User: The target is an Acinetobacter hemerythrin domain-containing protein: MNSIILFFQKLFGIFKASSQQLQAEHTSNINQSTSAISYSEQLIPALKHDHQALINLYGQISYYILSQKYDAIQQNLDTLKTEFNRHIMQENVSFYCYLEQKFIQNPEQLETIKFYRKEMNGISHAFIKFIKKWQTTAICDDNIEEFRTEYETIGQVLAQRINQEEDHLYTMYQPS

The starting design is a 64-residue minibinder: MKLTEEEKPALALALLSQAQYYKLEGGHDEIIEELKEIIEKIISSLSPKDQEAVRVVIIFAKAL

Where do they meet?

Model: Binder helices 1 and 3 lie against a mostly helical surface, spanning roughly K48 to Q68 and E145 to E166 of the target. All structures and binding effects here are computed predictions, not measurements.

User: What does F60I do?

Model: It is predicted to bind far worse. F60, on binder helix 3, rests among target I55, Y58, G59, G155 and A159, and with isoleucine the binder cannot be placed reliably. The small glycines and alanine probably leave a hollow that suits a flat ring.

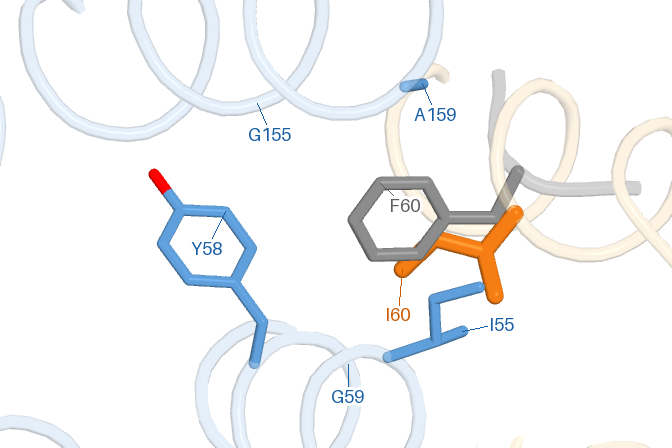
F60I, with the old side chain in gray, the new in orange, and target I55, Y58, G59, G155 and A159 in blue. Each close-up shows one of several predicted models, with close polar atoms joined by dashes; some don't hold up in repeat predictions, and the text doesn't count them.

User: And L13R/A53S?

Model: This design is expected to be a much weaker binder. L13 on binder helix 1 covers target G59 and Q60, while A53 on helix 3 touches target L66. The variant's placement is uncertain. Polar groups may be costly to bury here, though either substitution could be responsible.

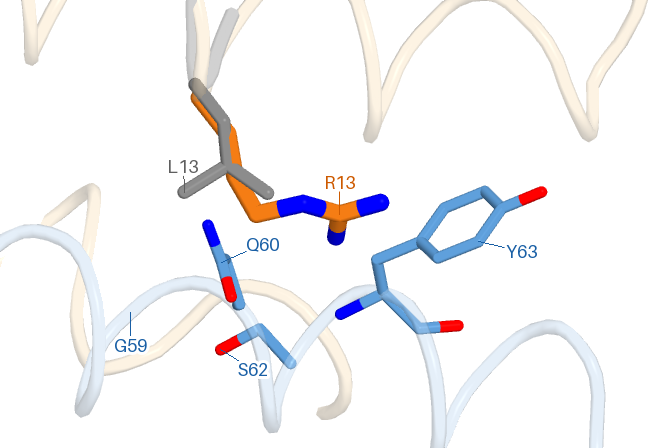
L13R laid onto the earlier pose, near target G59, Q60, S62 and Y63.

User: How about V56T/I59Y?

Model: The prediction is far worse binding. On binder helix 3, V56 nestles against target Y58, Y151 and E152, and I59 meets target Q156. No dependable arrangement emerges afterward. Threonine's hydroxyl may suit the aromatic patch poorly, or tyrosine may be too bulky.

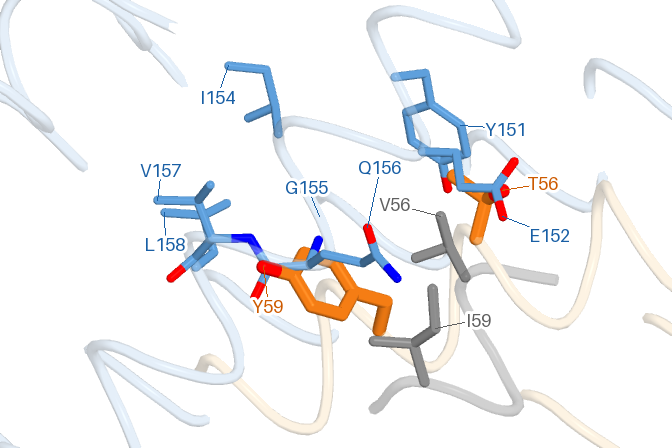
V56T/I59Y overlaid on the earlier pose, with target Y151, E152, G155 and Q156.

User: What happens with D50E/I59L?

Model: It is predicted to bind worse, so the start remains the working design. Binder D50 and I59 originally touch target L66 and Q156, respectively. Both replacements keep the chemistry and alter the shape, yet the binding mode becomes uncertain. The contacts do not show why.

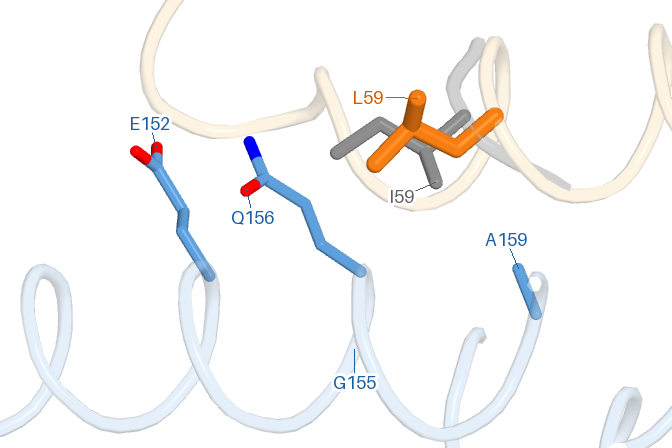
I59L beside target E152, G155, Q156 and A159.

User: And E5D/V54M?

Model: This is expected to be a much stronger binder and becomes the working design. On binder helix 1, D5 gives up E5's glancing contact with target L66. On helix 3, M54 meets target S62 and L66 as valine does, perhaps fitting more closely through its longer, flexible chain, though its effect is not isolated. The backbone of binder A53 gains a hydrogen bond to target S62, while binder E6 and A10 ease away from target S67 and Y63, respectively.

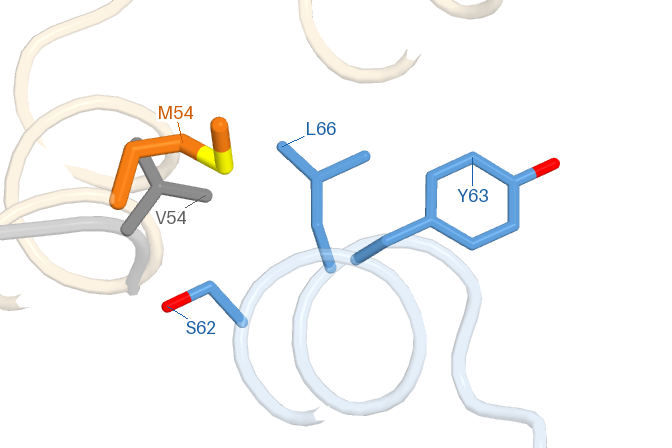
V54M with target S62, Y63 and L66.

User: What about K49H/E52Y?

Model: It is predicted to bind far worse than the working design. On binder helix 3, K49 has no lasting target contact, but E52 forms a salt bridge with target R148, despite the nearby negative charge of target E145. Tyrosine cannot supply that charge pairing, which may explain why the variant has no clear placement.

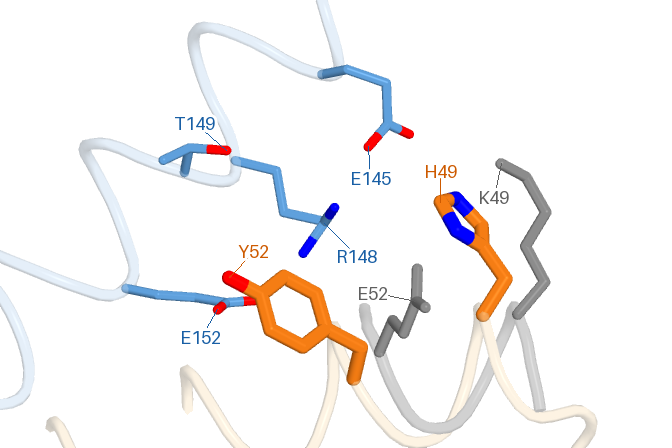
K49H/E52Y laid onto the earlier pose, near target E145, R148, T149 and E152.

User: How does A10T/Y21S fare?

Model: Better binding is predicted, and both helix 1 substitutions carry forward. Binder position 10 only grazes target Y63 either way. Binder S21 makes a hydrogen bond to target Q52, which the larger tyrosine merely brushes. That bond plausibly helps, although T10 may also contribute.

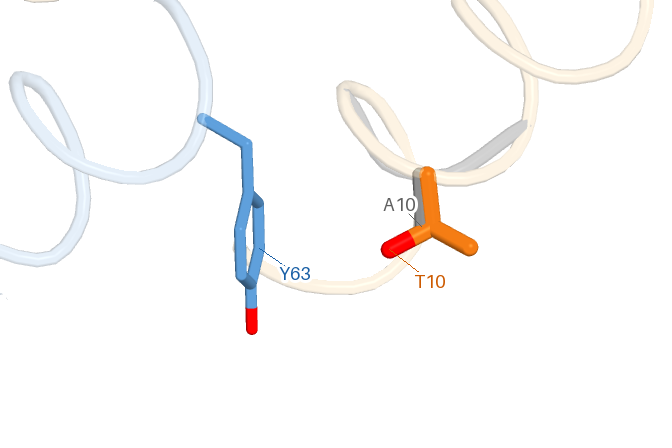
A10T next to target Y63.

User: And S17Y/V56L?

Model: This is expected to be a much weaker binder. On binder helix 1, S17 hydrogen-bonds to target N56, whereas tyrosine just leans on target Q52 and N56. Binder L56 keeps both target tyrosines but trades target E152 for G155. Binder E52, A53 and R55 also lose packing contacts, suggesting that the added bulk displaces helix 3.

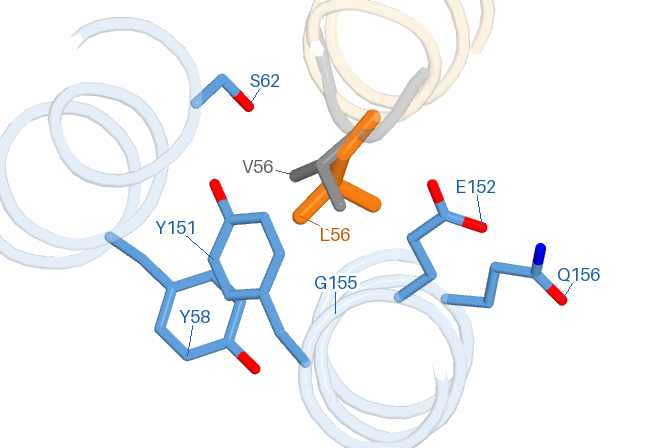
V56L among target Y58, Y151, E152 and G155.

User: What does D50N/I58Q do?

Model: It is predicted to bind better and becomes the working design. Binder N50 touches target L66 just as aspartate does, and binder position 58, also on helix 3, has no persistent target contact before or after. Removing a charge beside a leucine could help, but the contacts leave the gain unexplained.

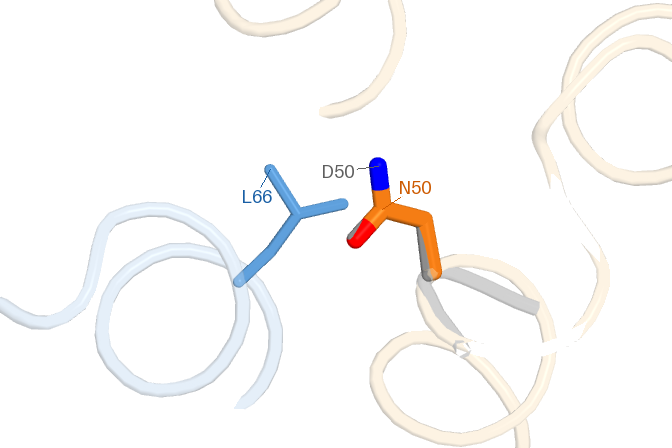
D50N beside target L66.

User: How about L13N/F60Y?

Model: Far worse binding is predicted. Binder L13 and F60 both lie against target G59, with F60 also reaching target I55, Y58, G155 and A159. The variant cannot be positioned with confidence. Each substitution brings a polar group to a spot that probably prefers a nonpolar one.

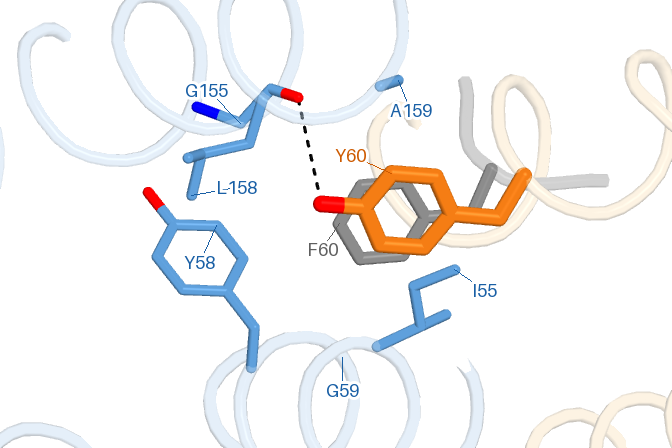
F60Y among target I55, Y58, G59, G155 and A159.

User: And S17N/V56I?

Model: This design is expected to be a far weaker binder. Binder N17 keeps the hydrogen bond to target N56 and adds one to Q52, while binder I56 retains valine's partners and also reaches target G155. However, binder A53 loses target I65. Crowding is possible, but the contacts do not account for so large a drop.

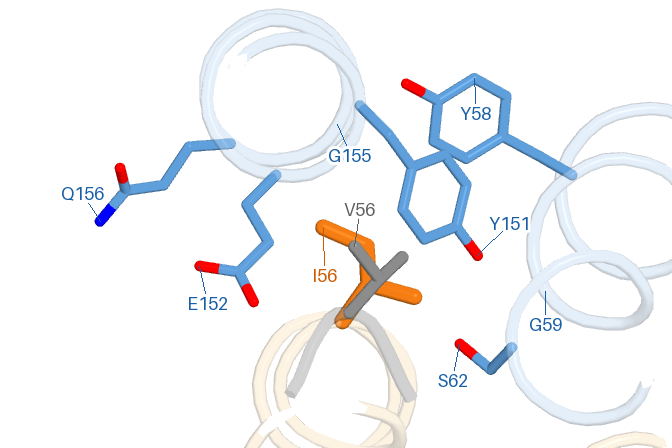
V56I with target Y58, Y151, E152 and G155.

User: What happens with P9A?

Model: It is predicted to bind far better and joins the working design. On binder helix 1, P9 touches target Y63 and L66. Alanine keeps only L66, but binder E6 now settles against target L66 and S67. Alanine restores the backbone NH that proline lacks, so the helix may form and seat more favorably.

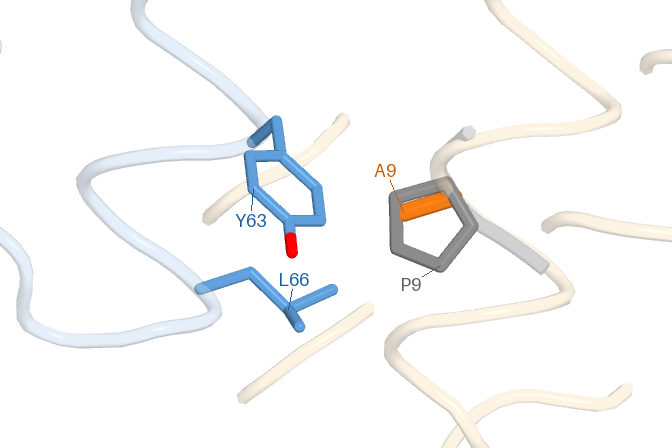
P9A near target Y63 and L66.

User: What about E6L/V56L?

Model: A much weaker binder is expected. Binder L6 touches target Y63 and S67 instead of L66 and S67, and binder L56 again swaps target E152 for G155. Packing is also lost between binder A9 and target L66, and between binder E52 and target R148. The recurrence casts suspicion on V56L, though it never appears alone.

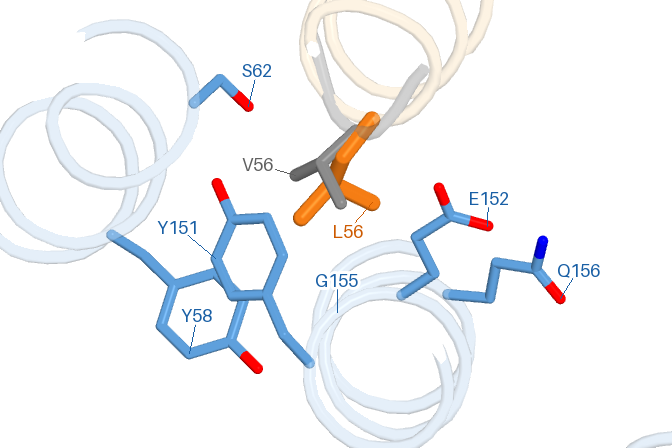
V56L beside target Y58, Y151, E152 and G155.

User: And E6K?

Model: Predicted binding is about the same, so the working design keeps E6. Lysine lies against target L66 and S67 as glutamate does, suggesting that the sign of the charge matters little here.

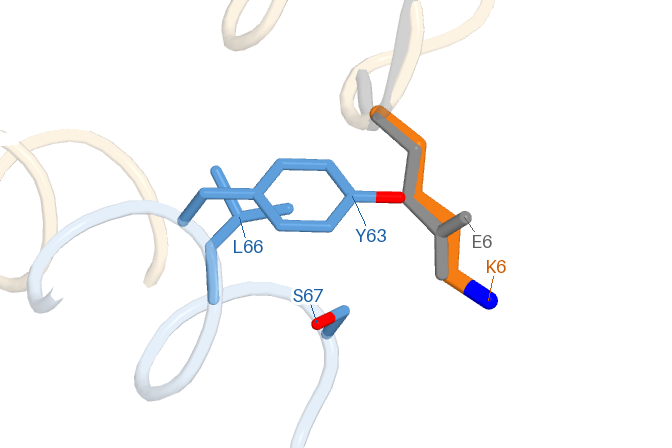
E6K with target Y63, L66 and S67.

User: How does E6N/L24F fare?

Model: It is expected to bind about equally well and is not carried forward. Binder N6 only skims the target. On helix 1, F24 adds target P45 and Q52 to leucine's partners, K48 and H49, while binder S21 loses its hydrogen bond to Q52. Gains and losses may cancel, or each may be minor.

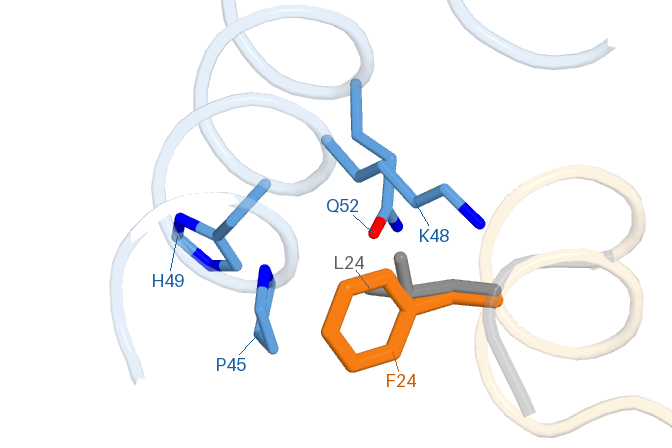
L24F near target P45, K48, H49 and Q52.

User: And E6K/S21A?

Model: Essentially no change in binding is predicted, and the working design stands. Binder K6 keeps target L66 and S67, while binder A21 gives up the hydrogen bond to target Q52. That bond therefore looks dispensable, and the earlier A10T/Y21S gain may owe more to removing tyrosine or adding threonine.

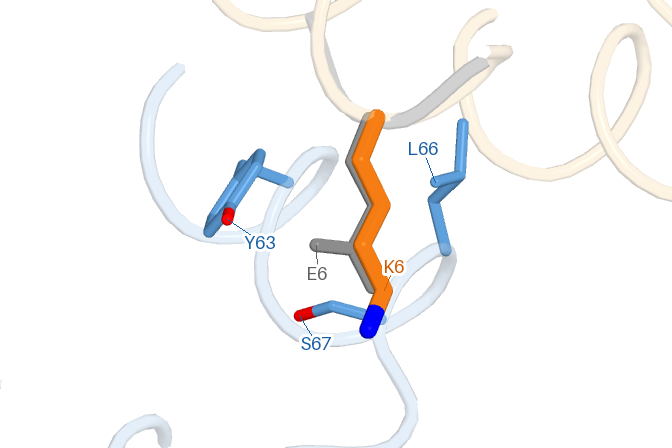
E6K beside target Y63, L66 and S67.

User: Which design comes out best, and what does this target want?

Model: The best carries E5D/P9A/A10T/Y21S/D50N/V54M/I58Q and is predicted to bind far better than the start, with a confidently modelled interface: MKLTDEEKATLALALLSQAQSYKLEGGHDEIIEELKEIIEKIISSLSPKNQEAMRVVQIFAKAL

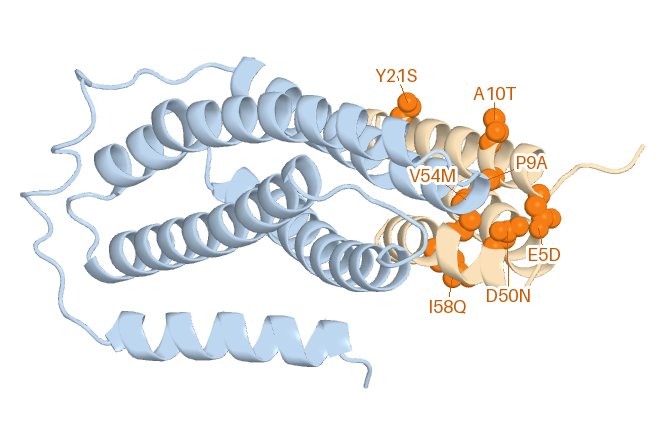
The final complex, with the target in pale blue, the binder in pale orange, and side chains that differ from the start as orange spheres.

The predictions favor a closely fitted nonpolar center: binder F60 and L13 over target G59, binder V56 against target Y58 and Y151, and binder A53 and M54 around target L66. Near that leucine, they favor alanine over proline at binder position 9, and possibly a neutral residue at 50. Among polar contacts, the best design keeps a small hydrogen-bonding S17 facing target N56 and an acidic E52 facing target R148. Binder position 6 accepts either charge, 21 accepts serine or alanine, and 24 appears to accept leucine or phenylalanine.

The predictions argue against removing the ring at binder position 60, and probably against polar groups at 13, 56 or 60, larger side chains at 17 or 56, and losing the charge at 52. Those latter cautions are less certain because they rest on paired substitutions.